The target is a DUF6973 domain-containing protein from Plastoroseomonas hellenica.

Target sequence: MTGIIKTLMAMNPTERSTLWSVLTANPRNALVLKEAHSEALSWSKVISYAFLKDLPEAQKEERAEASRNNGPADAVRHGYWSALLSSKLSYNDAMRVVFAHEADQIRSEDPLVKLASTMDLHNNQVGLDIGALAKGAANEVLREAVLKALFEGRLRFIEPKTGKLVPTKSLQPSS

Starting nanobody, numbered sequentially along the chain: QVQLQESGGGLVQAGGSLRLSCAASGNVTSTTPYGWYRQAPGKEREFVAAIDSYGSTYYADSVKGRFTISRDNAKNTVYLQMNSLKPEDTAVYYCASGYGKYWGQGTQVTVSS

Structure prediction before any mutation:
């Protein structure tokens, strides 16, 4: 875990303290936390390009970037990250980690930060439930479950036109 | 408190089918989530299938297309329909709820070649 101290120092104080307590209780959790973050980020980038084959190349990156920033791919990232955590950690430890990650932002006086954190907490809870239900399942099982949740409208994203928190419909922020 | 009791296990030839039942009692509702797990001798318990509070189902890759989880809310019972059984499916099968807090005692499934 040579990079774990660097990762902890990049976090907000609440997240750092929580993760330190989770790590000192069981050091194997360090690998779980690092791999879940990396895996969720990597897959959300891949999935942000889904269903864009027929667009001009200039439009593909723009649409994918919008999806990754408070859009449907961002919702998937949080749902999958949380599912990986609850699948591999105790439910309580996974819940503490995802709450601490958002704790300072949800209390922000900036309405946009607060709204994004509200979105993230909602999507994290969906993911926590998935991973706890499918404990120890392969990543592909968790990915499929999170995508089902997305297409069923169980995740939330911030609709670009209205600035409102709305249910997901597809992998692209089309409204 | 939730109590879970599995039934329906047994000996079956490869290619055969079995249906497992998990009767739930106590503090359960129509949206209570359930999971099926299995443990073969000398192996760790592994995830098989789950049904969540929204009715969505999830399956391990090793059973996808062969196993189906379902529930009957009138009976508070969860089923695992196991088709095209293989010797590798031989295990004790466990029903779980409460995100791993409540477990049944298990039912043995043995698939002979």

Every structure and binding outcome here comes from computation, and none has been measured.

What happens to binding when the binder carries Tyr54 to Arg, replacing a CDR2 ring that rests against the target's Arg154?

Prediction: Binding probably deteriorates. The variant has no reliable pose, perhaps because the two arginines repel.

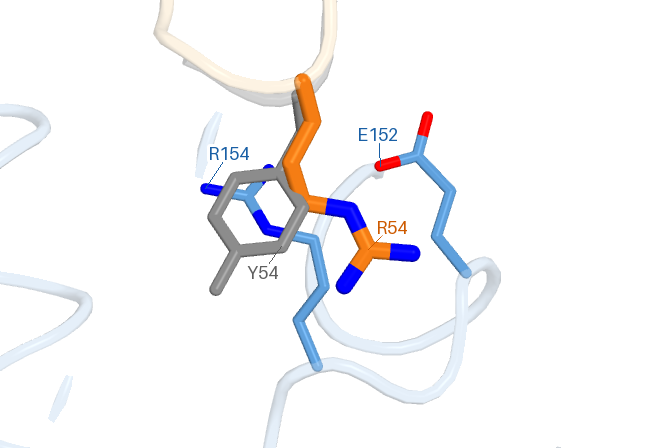
Tyr54 to Arg, overlaid on the earlier pose near Glu152 and Arg154, with the old side chain gray, the new orange and target residues blue. In every panel, a dashed line is a polar contact in that particular model; only those that persist from model to model count as bonds in the text.

Does Ala50 to Gly, at a CDR2 position touching the target's Leu133, improve complementarity?

Prediction: No, binding worsens. No dependable pose emerges. Glycine removes a methyl group that likely supports the leucine.

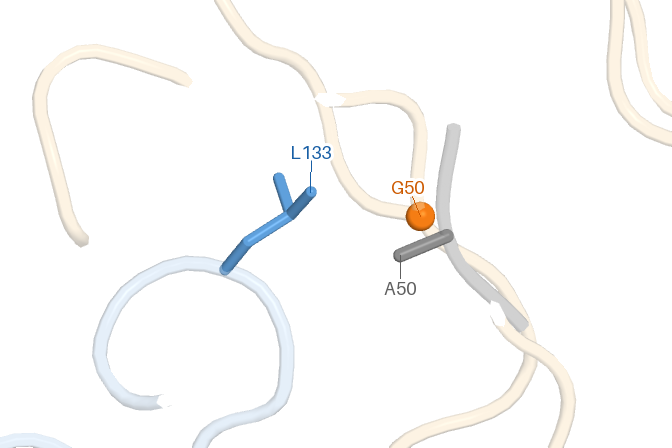
Ala50 to Gly beside the target's Leu133.

If the working design instead acquires Ala50 to Ile, enlarging that contact with the target's Leu133, which way would binding move?

Prediction: Sharply downward, most likely. The pose is again uncertain. With both smaller and larger residues losing, the space seems sized for alanine.

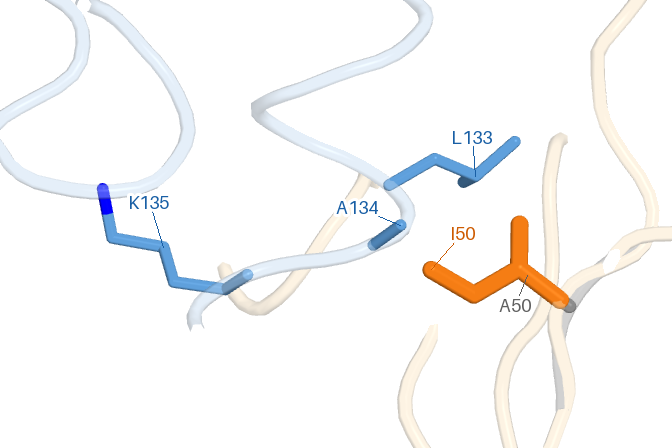
Ala50 to Ile, overlaid on the earlier pose near the target's Leu133, Ala134 and Lys135.

Does Asp52 to Gly, where CDR2 forms a salt bridge with the target's Arg154, undermine what the working design does well?

Prediction: Yes, it weakens binding. The variant cannot be placed confidently, plausibly because glycine offers the arginine no countercharge.

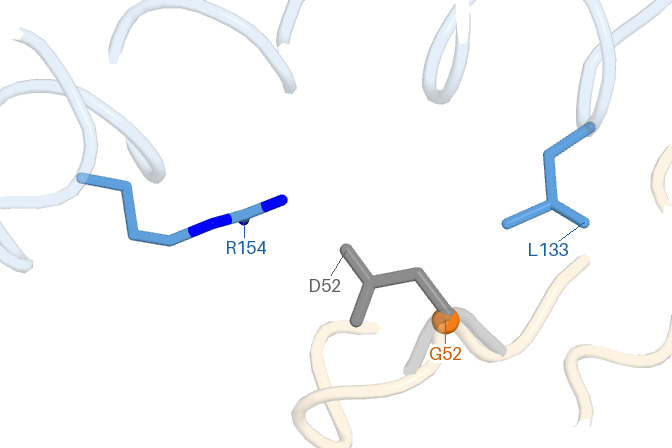
Asp52 to Gly, overlaid on the earlier pose near the target's Leu133 and Arg154.

What happens with Ser56 to Tyr, where CDR2 hydrogen-bonds to the target's Glu152?

Prediction: Binding probably deteriorates badly, with no trustworthy pose. Tyrosine also has a hydroxyl, but its ring likely carries it too far to replace serine's.

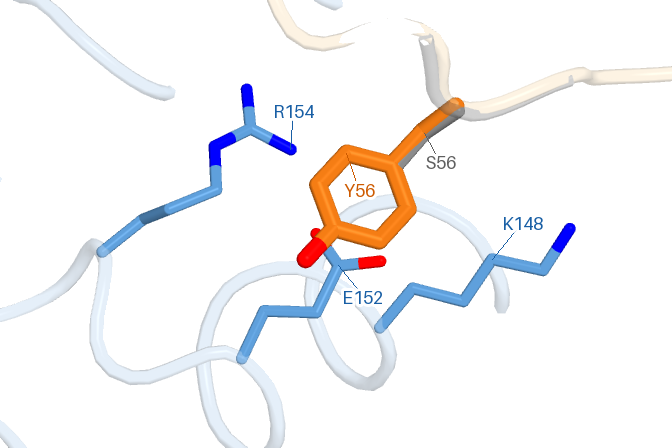
Ser56 to Tyr, overlaid on the earlier pose near the target's Lys148, Glu152 and Arg154.

Does Thr57 to Ile improve the fit where the CDR2 backbone hydrogen-bonds to the target's Lys148?

Prediction: No, binding worsens, and the pose is unresolved. Isoleucine retains the backbone atoms, but may disturb their position.

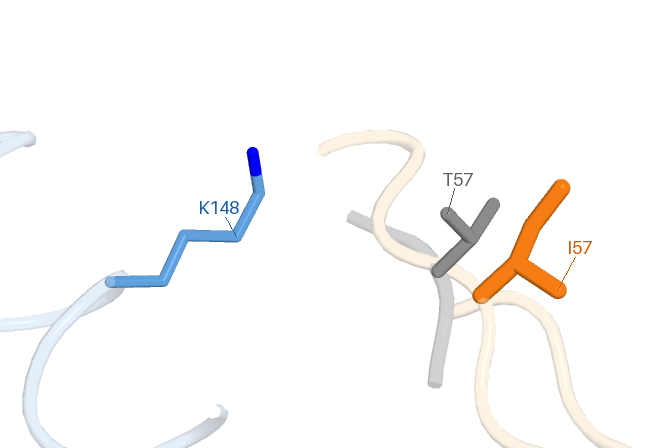
Thr57 to Ile beside the target's Lys148.

Suppose the same partner of the target's Lys148 undergoes Thr57 to Trp. Which way would binding move?

Prediction: Probably nowhere; it stays about flat. The backbone hydrogen bond survives, suggesting that bulk is tolerated here. The working design keeps threonine.

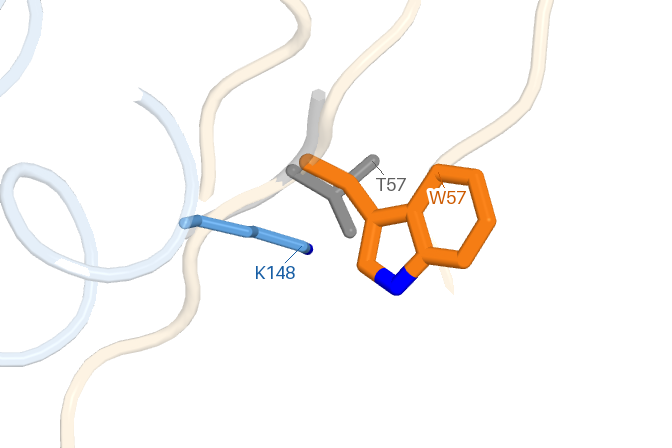
Thr57 to Trp beside the target's Lys148.

Does Ile51 to Leu, at a CDR2 residue that only grazes the target's Leu133, undermine the working design?

Prediction: No, it strengthens binding, and Leu51 is carried forward. The contact remains marginal, so the interface offers no clear explanation.

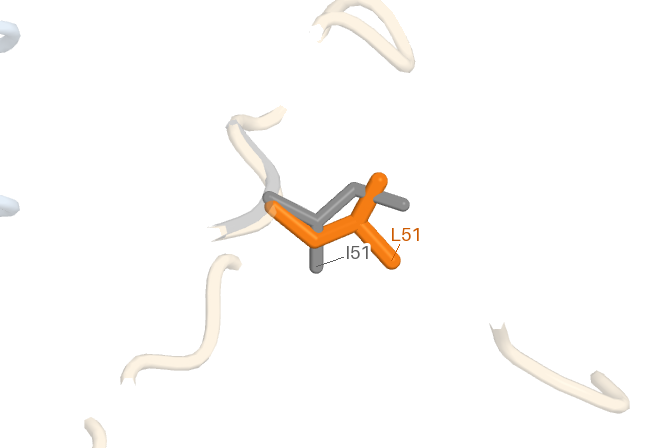
Ile51 to Leu, with no target residue close enough to draw.

What happens when Tyr54 to Asp puts an acid in place of the ring against the target's Arg154?

Prediction: Binding probably deteriorates steeply, and no convincing pose is found. Since both charges fare worse than tyrosine, the ring's broad contact may be what matters. The target's nearby Glu152 could also repel aspartate.

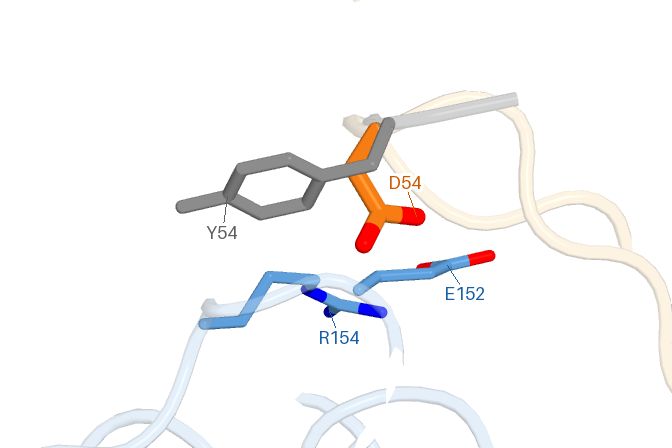
Tyr54 to Asp, overlaid on the earlier pose near the target's Glu152 and Arg154.

Does Tyr34 to Phe, where CDR1 brushes the target's Leu133, improve complementarity?

Prediction: No, binding worsens greatly. The pose becomes uncertain although only a hydroxyl is removed, which so faint a contact does not explain.

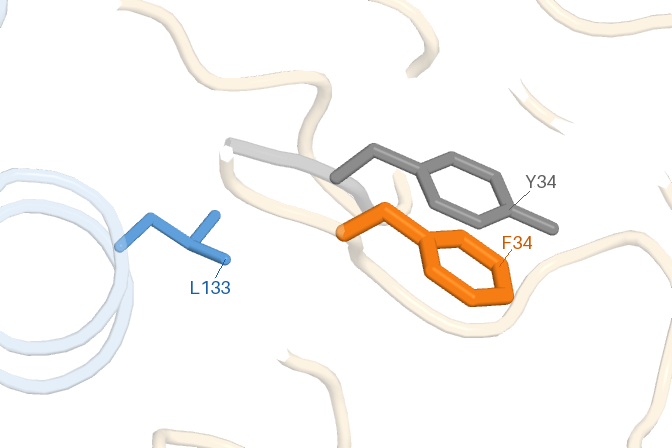
Tyr34 to Phe beside the target's Leu133.

If the working design acquires Tyr34 to Ile at that same light contact with the target's Leu133, where would binding go?

Prediction: Far downward, most likely, again without a reliable pose. Both replacements are purely hydrophobic, hinting that this position needs a polar group.

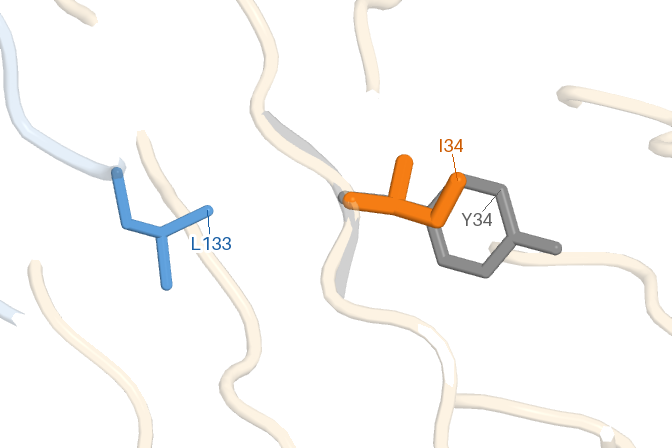
Tyr34 to Ile beside the target's Leu133.

Does Tyr58 to Ile, replacing a CDR2 ring that lies against the target's Ala145, undermine the working design?

Prediction: No, binding gains substantially, and Ile58 is kept. It still meets Ala145, and a compact hydrophobic side chain may sit better against that helix. The gain comes even though the binder's Asp61 now approaches the target's like-charged Glu144.

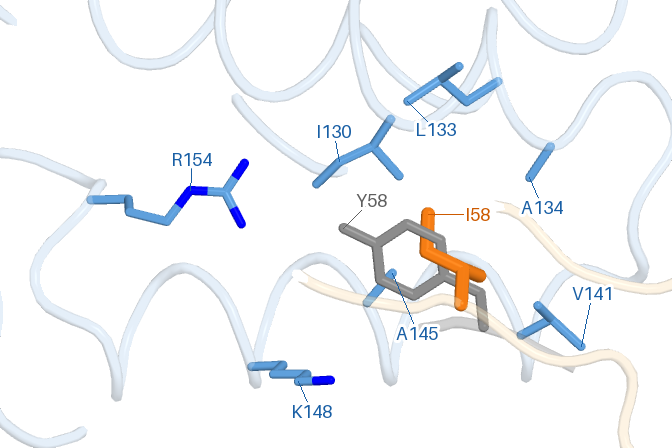
Tyr58 to Ile among the target's Ile130, Leu133, Ala134, Val141, Ala145, Lys148 and Arg154.

What happens when the binder carries Tyr34 to Asp, at the CDR1 position skimming the target's Leu133?

Prediction: Binding probably improves, and Asp34 joins the working design. It makes fuller contact with Leu133, while the binder's Pro33 loses its own. This fits a preference for polarity, although an acid is no obvious partner for leucine, and the hydrophobic substitutions were tested before Ile58 was present.

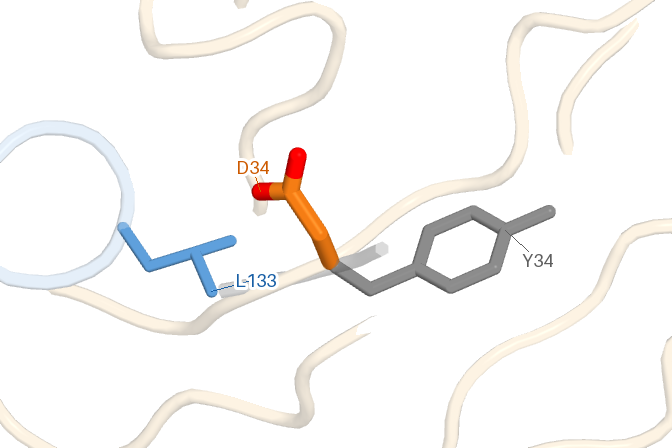
Tyr34 to Asp beside the target's Leu133.

The binder's Tyr99, in CDR3, nestles against the target's Tyr91, Asp129, Ala132 and Leu133 and hydrogen-bonds to Asp129. Does Tyr99 to Trp improve complementarity?

Prediction: No, binding worsens. Tryptophan touches the same residues but loses the hydrogen bond, which likely accounts for the decline.

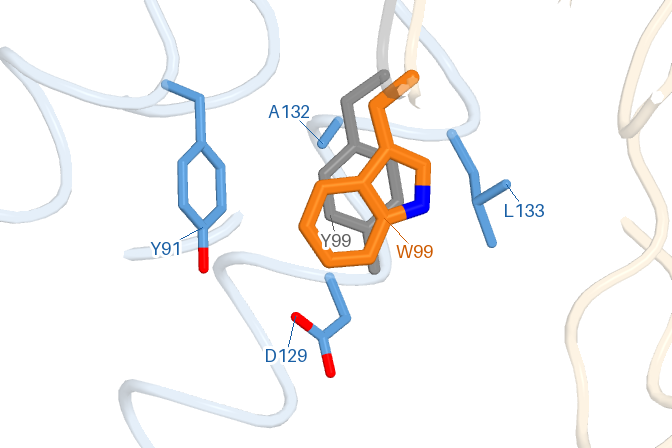
Tyr99 to Trp among the target's Tyr91, Asp129, Ala132 and Leu133.

If the working design acquires Tyr59 to Val, where CDR2 just reaches the target's Val141, which way would binding move?

Prediction: Probably nowhere, and Tyr59 stays. Valine is equally peripheral, and a new contact between the binder's Ile58 and the target's Ile130 brings no evident benefit.

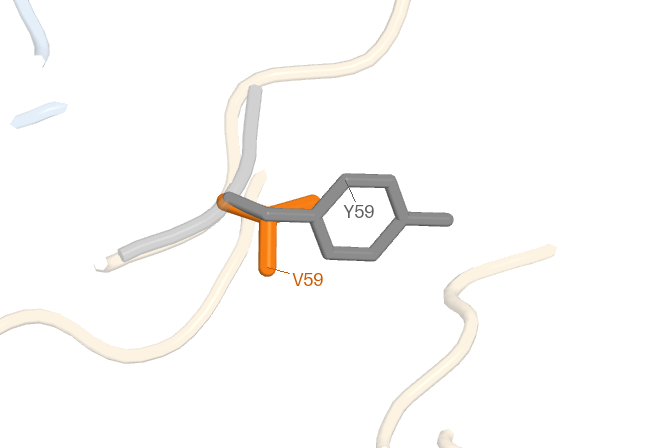
Tyr59 to Val, with no target residue close enough to draw.

The binder's Thr57 now hydrogen-bonds to the target's Lys148 through both backbone and side chain. Does Thr57 to Glu undermine that working design?

Prediction: No, binding keeps pace, though the substitution is not adopted. Only the backbone bond remains, and no salt bridge forms. The side-chain bond therefore seems dispensable.

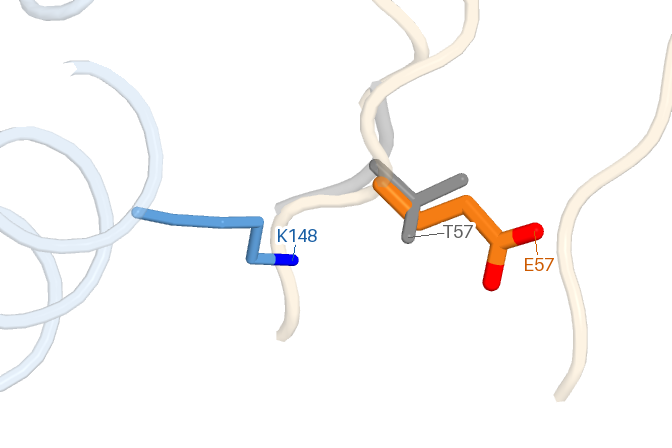
Thr57 to Glu beside the target's Lys148.

What happens with Ile58 to Tyr, restoring the original residue where isoleucine now touches the target's Ala134 and Ala145?

Prediction: Binding probably deteriorates a great deal. Tyrosine keeps Ala145 but trades Ala134 for Leu133, and the binder's Asp61 withdraws from the target's Glu144. Relieving that repulsion apparently cannot make up for a poorer fit at position 58.

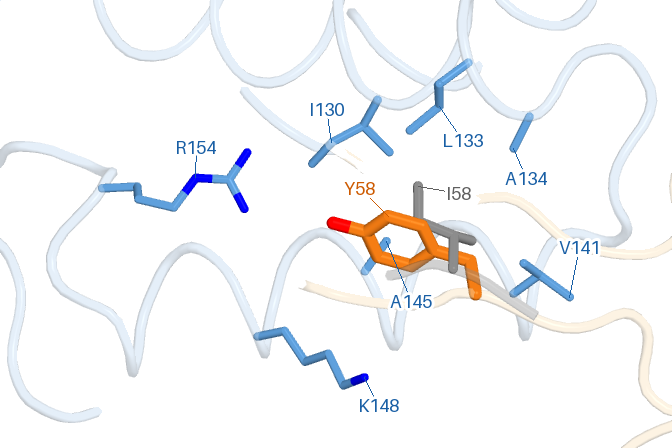
Ile58 to Tyr among the target's Ile130, Leu133, Ala134, Val141, Ala145, Lys148 and Arg154.

Does Thr57 to Ile improve complementarity in the present working design, where threonine is doubly hydrogen-bonded to the target's Lys148?

Prediction: No, binding worsens, as it did before. Both bonds disappear, leaving only a glancing contact. Tryptophan and glutamate kept the backbone bond and held level, so its loss is the likely cause.

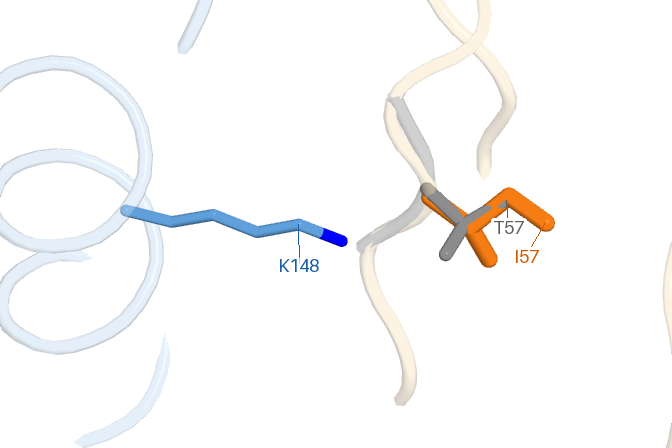
Thr57 to Ile beside the target's Lys148.

The best design overall combines Tyr34 to Asp, Ile51 to Leu and Tyr58 to Ile. It has a confidently modelled interface and is predicted to bind far better than the starting nanobody.

Final sequence: QVQLQESGGGLVQAGGSLRLSCAASGNVTSTTPDGWYRQAPGKEREFVAALDSYGSTIYADSVKGRFTISRDNAKNTVYLQMNSLKPEDTAVYYCASGYGKYWGQGTQVTVSS

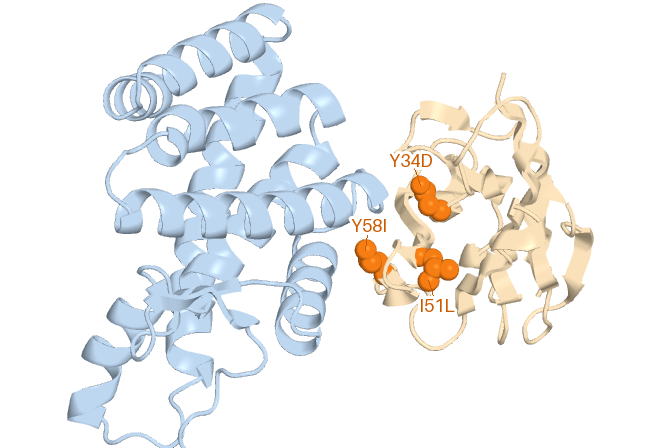
The final complex, with the target pale blue, the binder pale orange and the side chains that differ from the start as orange spheres.

What, then, does this target want? The predictions favor a close fit around its Leu133, Ala134 and Ala145. The binder supplies this with a small Ala50, a compact hydrophobic Ile58, which gives the largest predicted gain, and Tyr99, whose hydroxyl likely matters for reaching the target's Asp129. Asp34 and Leu51 are favored too, for less clear reasons.

Along the neighboring polar patch, the predictions favor an acidic Asp52 and an aromatic Tyr54 against the target's Arg154, a small hydrogen-bonding Ser56 for its Glu152, and a residue at 57 that preserves the backbone bond to its Lys148. In the framework, Tyr37 bonds to the target's backbone at Leu133 and Lys135, Phe47 covers its Ala134 and Ala137, and Lys64 pairs with its Glu144, though no variant tests these.

The substitutions the predictions disfavor are glycine or isoleucine at binder position 50, glycine at 52, either charge at 54, tyrosine at 56 or 58, isoleucine at 57, tryptophan at 99, and purely hydrophobic side chains at 34.